Student: What surface does the binder cover on this target, a CHC2 zinc finger domain-containing protein from Bacillus?

The target sequence is MAVDKGQLEKAREILIQEIPLSKYIRDNRLGNVDNESGKINCPVHDDSSPSFYYDDNLKTCNCFGCSVKGSVVELHYAIKRKTDDRYTQVKAVRDLSLKYKVKLPSLYERSVDAKPKHQLRPSKRRRHSDLNDEVMYKRKIEKLEYQIKFIEDVDIKLKLYKIIDDMWEGKKPPKDVYETLNKRIKNLS

The starting minibinder is QSAEERSAEGAINVYEFVIDENRDRPPSEEDLELLKPIARYLASYSPELGEDVREVRDYFANR

Folding the sequences together gives this model.
Amino acid sequence: MAVDKGQLEKAREILIQEIPLSKYIRDNRLGNVDNESGKINCPVHDDSSPSFYYDDNLKTCNCFGCSVKGSVVELHYAIKRKTDDRYTQVKAVRDLSLKYKVKLPSLYERSVDAKPKHQLRPSKRRRHSDLNDEVMYKRKIEKLEYQIKFIEDVDIKLKLYKIIDDMWEGKKPPKDVYETLNKRIKNLS
Amino acid sequence: QSAEERSAEGAINVYEFVIDENRDRPPSEEDLELLKPIARYLASYSPELGEDVREVRDYFANR
Repeated sequence: MAVDKGQLEKAREILIQEIPLSKYIRDNRLGNVDNESGKINCPVHDDSSPSFYYDDNLKTCNCFGCSVKGSVVELHYAIKRKTDDRYTQVKAVRDLSLKYKVKLPSLYERSVDAKPKHQLRPSKRRRHSDLNDEVMYKRKIEKLEYQIKFIEDVDIKLKLYKIIDDMWEGKKPPKDVYETLNKRIKNLS
Repeated sequence: QSAEERSAEGAINVYEFVIDENRDRPPSEEDLELLKPIARYLASYSPELGEDVREVRDYFANR
């Protein structure tokens, strides 16, 4: 499963519109921000005089001392990379979405168009999952469907029915994911 | 589409449900527990994907 670049860019654009740079800078104690635009010490590199510009209306920032530039997403990414050299753009988008409560589209490709990352693998082994395993799985799906009926929140119920539909189409979560989801649904009903 | 791809999609579907349920409130312990097997499976499919899920779980656990 790969990150969908188009969805990632859509998510980036949503975050840029929802999170003003001045708010981000203040929330993270990165400098004194009194206005929608201004000049502060760079939060990414250690400077002795202000070299970092931000503008809420343009939704851009730029440091002339260290070349960091872009939106609130690129700023957050650059700051996190100072202490975590494995930090990714996807993580930056997810972190900002969670902190500022911004709903985003799914960031991952549905597999109809995605090339798998795992390597090609051979034809099936002679490991017949016999008919009993398929029957038991279908009975587990039916149990989930039944329990979902008792969930009061219609929005949650509809989201869970969508998962059930995907499971009938063969998008079966692994056993331990399924078992934990089953416990969650029982607690919701 | 391979069985592994279908299982990864299934795990991602559950992951997205958990994230959506926890955007506006503190996460429940049950939702944090659900992210563990998701991260474990997705790491075996794509190490980067598993790491992303693990970081989100850690973020929730520290809120």

Tutor: Its three helices cover a lysine- and arginine-rich surface with hydrophobic patches around the target's Leu98, Ile163 and Val177. Structures and outcomes alike come from computed predictions, with nothing measured in a lab.

Student: What does A11S/E33K/Y59L do? The binder's Ala11 grazes the target's Pro173 and Pro174, Glu33 grazes Thr180, and Tyr59 rests on Leu98.

Tutor: It is predicted to bind more weakly, with no reliable placement. Losing the aromatic ring or adding positive charge could matter, but the three substitutions cannot be separated.

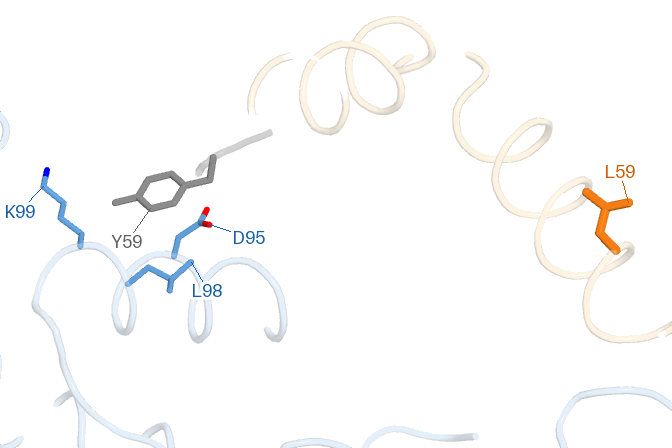
Y59L overlaid on the reference pose near Asp95, Leu98 and Lys99, with the old side chain gray, the new one orange and target residues blue. These views use one predicted model apiece and draw its polar contacts as dashes; the text follows the consensus of the predictions, so the two can differ.

Student: And G10P? Gly10, in the binder's first helix, lightly touches target residues Lys171 to Pro173.

Tutor: Predicted binding is weaker, and the docking becomes uncertain. Proline lacks a backbone NH and probably distorts the helix.

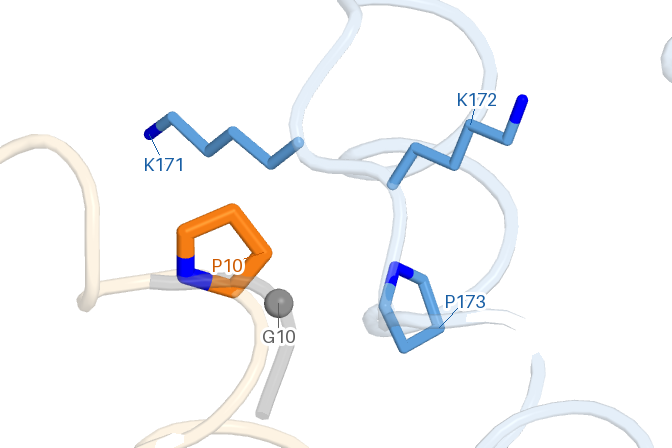
G10P overlaid on the reference pose beside the target's Lys171, Lys172 and Pro173.

Student: What about N13E? The binder's Asn13 hydrogen-bonds to the target's Arg110 and Asp166.

Tutor: Predicted binding is essentially unchanged, so Asn13 stays. Glu13 forms a salt bridge with the target's Lys171 but sits against the like-charged Asp166, and some contacts elsewhere disappear. These effects may cancel.

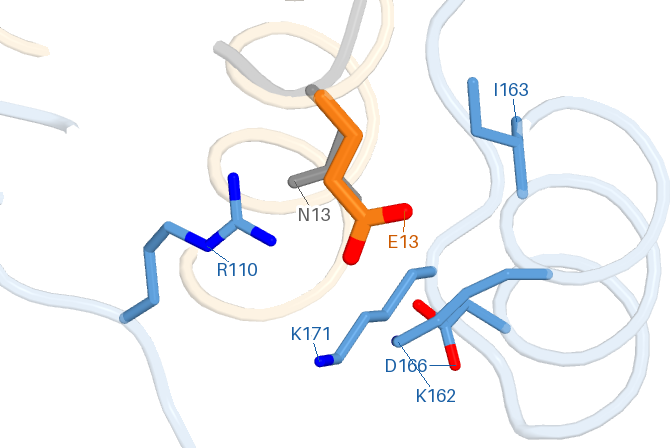
N13E among the target's Arg110, Asp166 and Lys171.

Student: In E9Q/G10W/L49F, the binder's Glu9 pairs with the target's Lys171 and touches Met1, Gly10 skims the Lys171 loop, and Leu49 meets Met1 and Tyr108. What happens?

Tutor: The modelled interface deteriorates, leaving no dependable pose. Glutamine cannot make the salt bridge, and tryptophan may crowd the loop, though neither substitution is isolated.

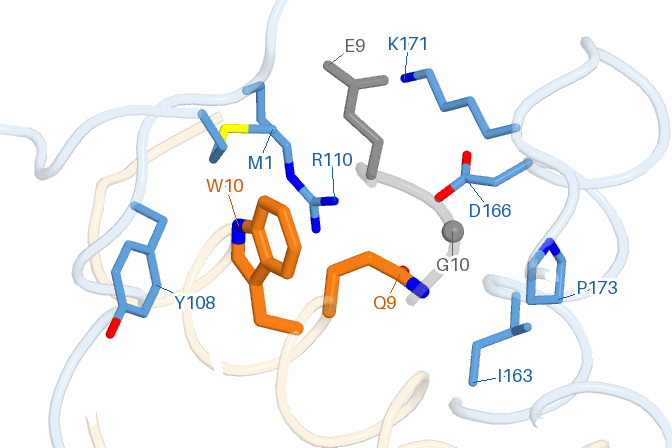
G10W and E9Q overlaid on the reference pose near the target's Met1, Lys171 and Pro173.

Student: How does D31Q/L49V fare? The binder's Asp31 forms a salt bridge with the target's Arg184, while Leu49 lies against Met1 and Tyr108.

Tutor: It is a predicted loss, without a settled binding position. Removing the charge, shortening the hydrophobic side chain, or both could be responsible.

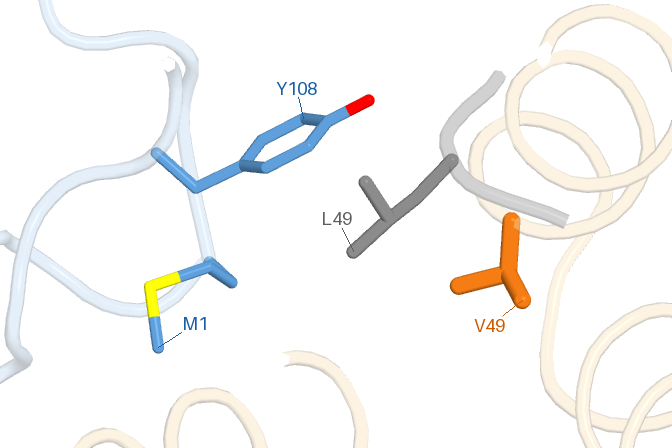
L49V overlaid on the reference pose by the target's Met1 and Tyr108.

Student: And E9Y/I38M? The binder's Glu9 contacts the target's Met1 and Lys171, and Ile38 sits against Val177.

Tutor: The pair is predicted to impair binding, and no trustworthy complex emerges. Both variants that replace Glu9 remove its charge, which suggests the Lys171 pairing matters, but each carries other substitutions.

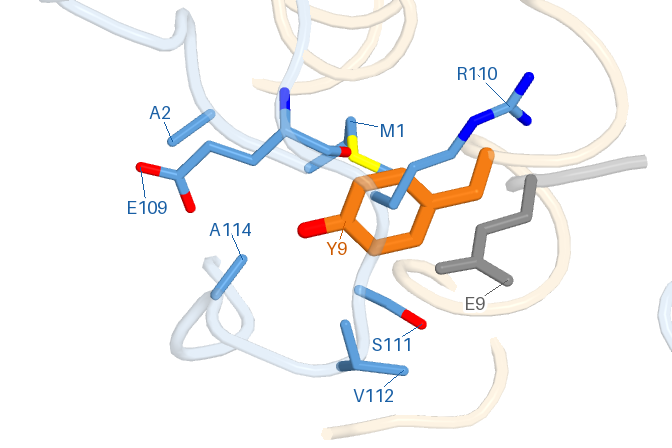
E9Y overlaid on the reference pose near the target's Met1, Arg110 and Ser111.

Student: What does D20Y do? Asp20, in the binder's first helix, has salt bridges to the target's Lys103 and Lys159.

Tutor: It is predicted to bind more tightly and becomes the reference. Yet Tyr20 makes no consistent target contact, and the binder also loses its Glu30 salt bridge and Pro37's contact with the target's Val177. The contacts do not explain this gain.

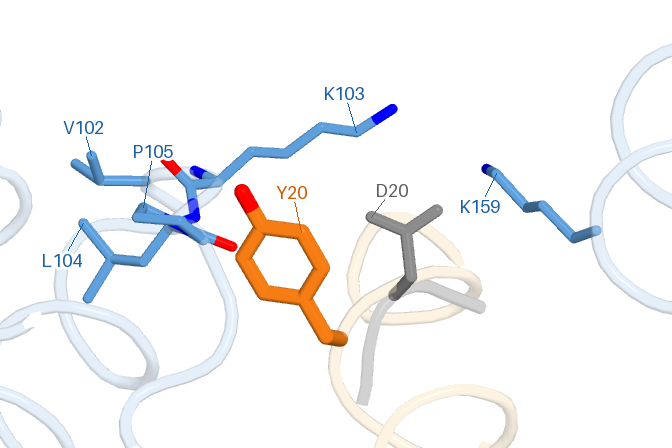
D20Y near the target's Lys103 and Lys159.

Student: What of I19V/R23L? The binder's Ile19 brushes the target's Leu98. Arg23 lies along Lys101, Val102 and Lys103, hydrogen-bonding to Val102's backbone.

Tutor: Predicted binding is much stronger, and both substitutions enter the reference. Val19 still only brushes Leu98, while Leu23 keeps the three loop neighbours and adds Leu98. The binder's Tyr20 now reaches the target's Lys159, and Tyr59 hydrogen-bonds to Leu98's backbone. Leucine plausibly suits this hydrophobic patch between lysines better than a positive charge does, although Val19 may contribute.

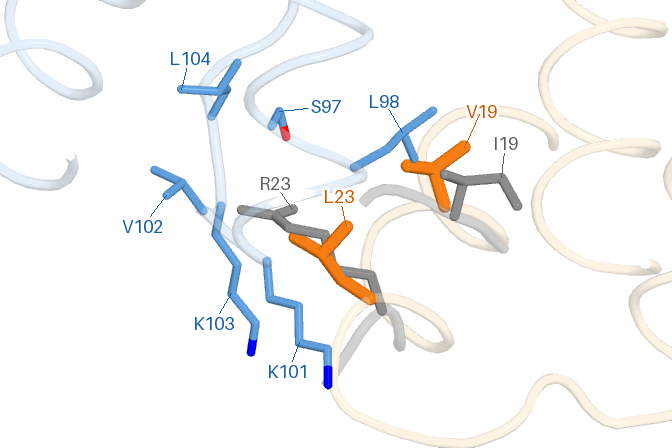
R23L and I19V beside the target's Leu98, Lys101, Val102 and Lys103.

Student: How about E21P/Y41F? The binder's Glu21 leans on the target's Ile156, and Tyr41 on Pro174.

Tutor: This brings a large predicted loss and no credible pose. Proline may disturb the end of the first helix, but the missing tyrosine hydroxyl could also count.

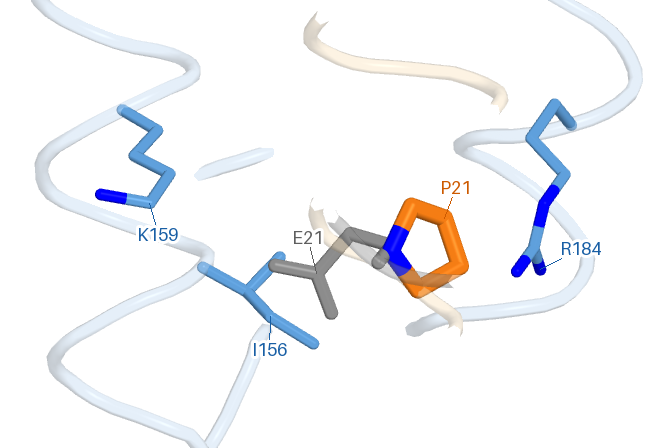
E21P overlaid on the reference pose near the target's Ile156, Lys159 and Arg184.

Student: And L23R/P37I/V56I? The binder's Leu23 covers the target's Leu98 and Lys101 to Lys103, Pro37 meets Asp176 and Val177, and Val56 meets Arg94 and Leu98.

Tutor: It is predicted to bind far more weakly, with its placement unresolved. Restoring arginine may undo the earlier gain, but earlier designs dock with Arg23, so the isoleucines may contribute too.

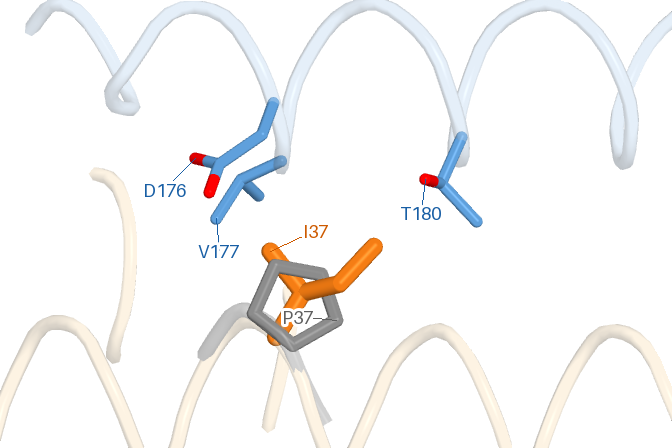
P37I overlaid on the reference pose by the target's Asp176, Val177 and Thr180.

Student: What about Y59Q? Tyr59, in the binder's third helix, rests on the target's Leu98 and hydrogen-bonds to its backbone.

Tutor: The modelled interface deteriorates sharply. Gln59 still touches Leu98 but hydrogen-bonds to the target's Asp95 instead. The binder's Arg63 picks up a bond to Leu98's backbone, which apparently cannot replace tyrosine's ring and hydroxyl.

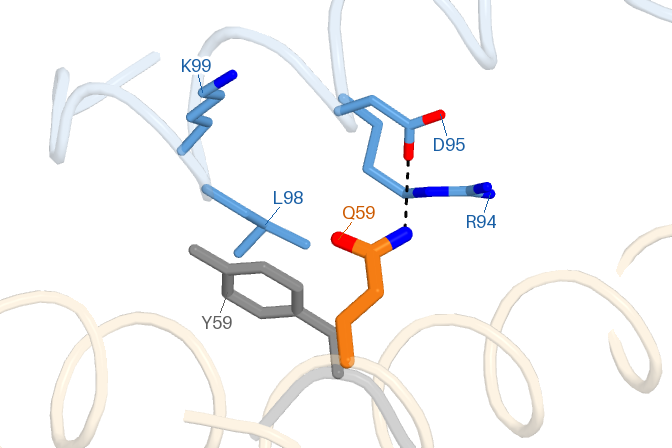
Y59Q near the target's Arg94, Asp95 and Leu98.

Student: What does E33T/L34Q/E55W do? The binder's Glu33 skims the target's Thr180, Leu34 sits against Thr180 and Leu181, and Glu55 pairs with Lys91 and Arg94.

Tutor: Predicted binding is far weaker, and no pose is convincing. A hydrophobic contact turns polar and an acid loses its basic partners; either could account for it.

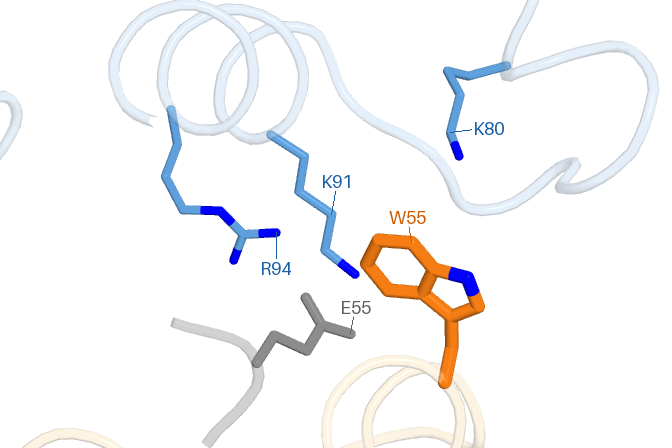
E55W overlaid on the reference pose near the target's Lys80, Lys91 and Arg94.

Student: And R6K/S7R/E30R? The binder's Arg6 touches the target's Gly170, Ser7 hydrogen-bonds to Lys172's backbone, and Glu30 to Asn187.

Tutor: It is predicted to impair binding severely. The binder shifts, and none of the new residues holds a lasting contact. Its Glu51 gains a salt bridge to the target's Lys91, but Glu9 loses Lys171 and Asn13 loses Asp166. Extra positive charge probably suits this basic surface poorly.

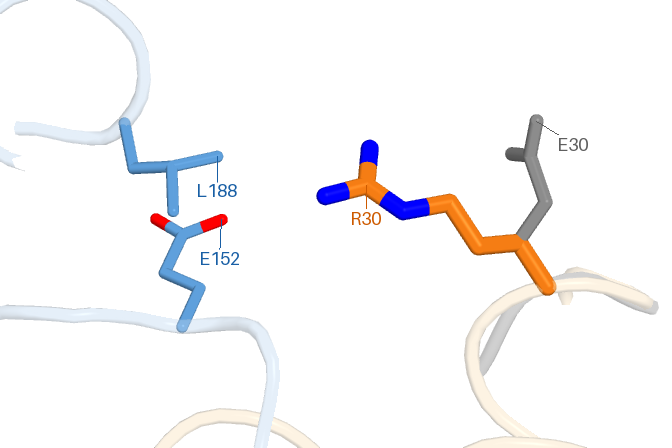
E30R near the target's Glu152 and Leu188, with the old binder overlaid on the new pose.

Student: What about I12M/V14I/E51D? The binder's Ile12 contacts the target's Met1 and Tyr108, Val14 contacts Val177 and Leu181, and Glu51 pairs with Arg86.

Tutor: This is a predicted gain, and all three join the reference. Met12 keeps both neighbours and adds Arg110, Ile14 trades Val177 for Pro173, and Asp51 has no stable partner. Longer hydrophobic side chains may fill the interface better, though no single substitution can be credited.

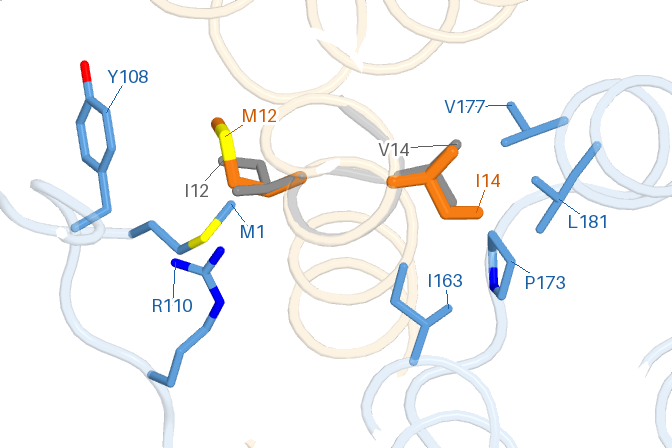
V14I and I12M among the target's Met1, Tyr108, Arg110, Pro173 and Leu181.

Student: How does Y59Q fare in this reference? The binder's Tyr59 still contacts the target's Leu98 and bonds to its backbone.

Tutor: It is again predicted to bind much more weakly. Gln59 touches Leu98 and bonds to the target's Asp95 as before, this time without other contact losses, suggesting a local cause.

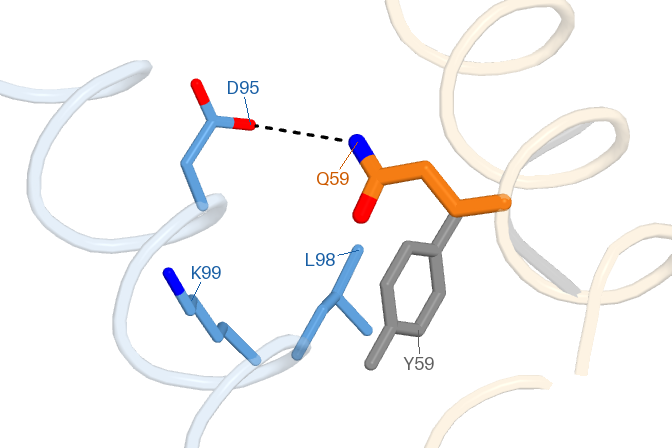
Y59Q beside the target's Asp95, Leu98 and Lys99.

Student: And Y15F? Tyr15, in the binder's first helix, only grazes the target's Arg94.

Tutor: The predicted loss is large. Phe15 has no persistent contact, the pose shifts, and the binder's Met12 and Glu55 lose the target's Arg110 and Arg94, respectively. Only a hydroxyl is removed, so it may help position the binder, though its slight contact hardly explains the effect.

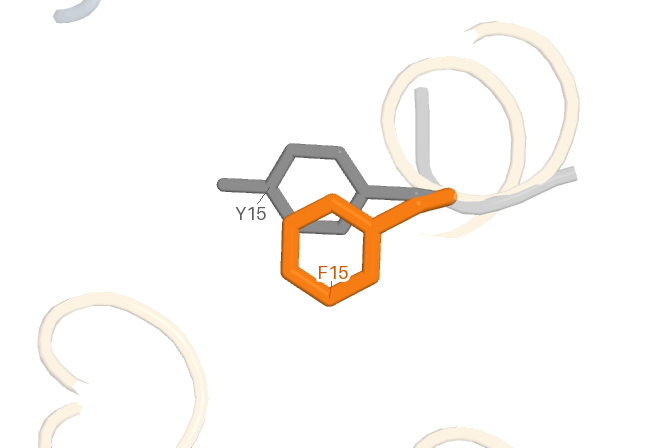
Y15F with the old binder overlaid on the new pose and no target residue close enough to draw.

Student: What does Y59W do to the binder's Tyr59, with its ring against the target's Leu98 and its hydrogen bond to that backbone?

Tutor: Predicted binding is much weaker. Trp59 touches the target's Leu98 and Lys99 but lacks the backbone bond, and the binder's Tyr20 loses Lys159. Since glutamine lacks that bond too, the site seems to favor tyrosine's particular shape and hydroxyl.

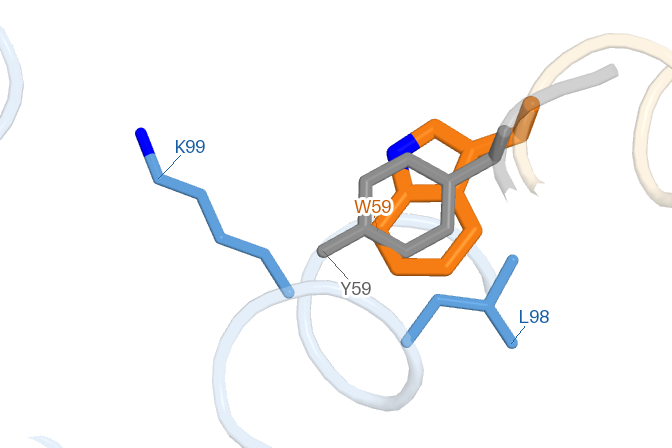
Y59W beside the target's Leu98 and Lys99.

Student: Which design is best overall?

Tutor: The one carrying I12M/V14I/I19V/D20Y/R23L/E51D, which has a confident modelled interface and is predicted to bind far more tightly than the start.

Its sequence is QSAEERSAEGAMNIYEFVVYENLDRPPSEEDLELLKPIARYLASYSPELGDDVREVRDYFANR

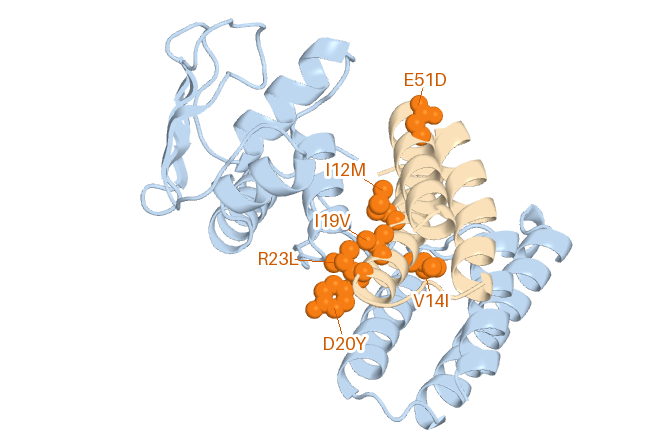
The whole final complex, with the target pale blue, the binder pale orange and side chains that differ from the start as orange spheres.

Student: So what does this target want from a binder?

Tutor: The predictions favor hydrophobic contacts bordered by acids. The binder's Leu23, Val56, Tyr59 and Phe60 surround the target's Leu98. Met12 and Leu49 meet Tyr108, Phe17 covers Ile156, Leu160 and Ile163, and Ile14, Leu34 and Ile38 cover the patch around Pro173, Val177 and Leu181. Around these, the binder's Glu9, Glu16, Asp31 and Glu55 pair with the target's Lys171, Arg110, Arg184 and Lys91, respectively. Many of these roles rest on modelled contacts or combined substitutions.

Single substitutions give the clearest preferences: tyrosine over glutamine or tryptophan at binder position 59, over phenylalanine at 15, and over aspartate at 20, despite aspartate's salt bridges. The predictions argue against proline in the first helix and, less directly, against bulk at position 10, polarity at 34 and added positive charge facing the target.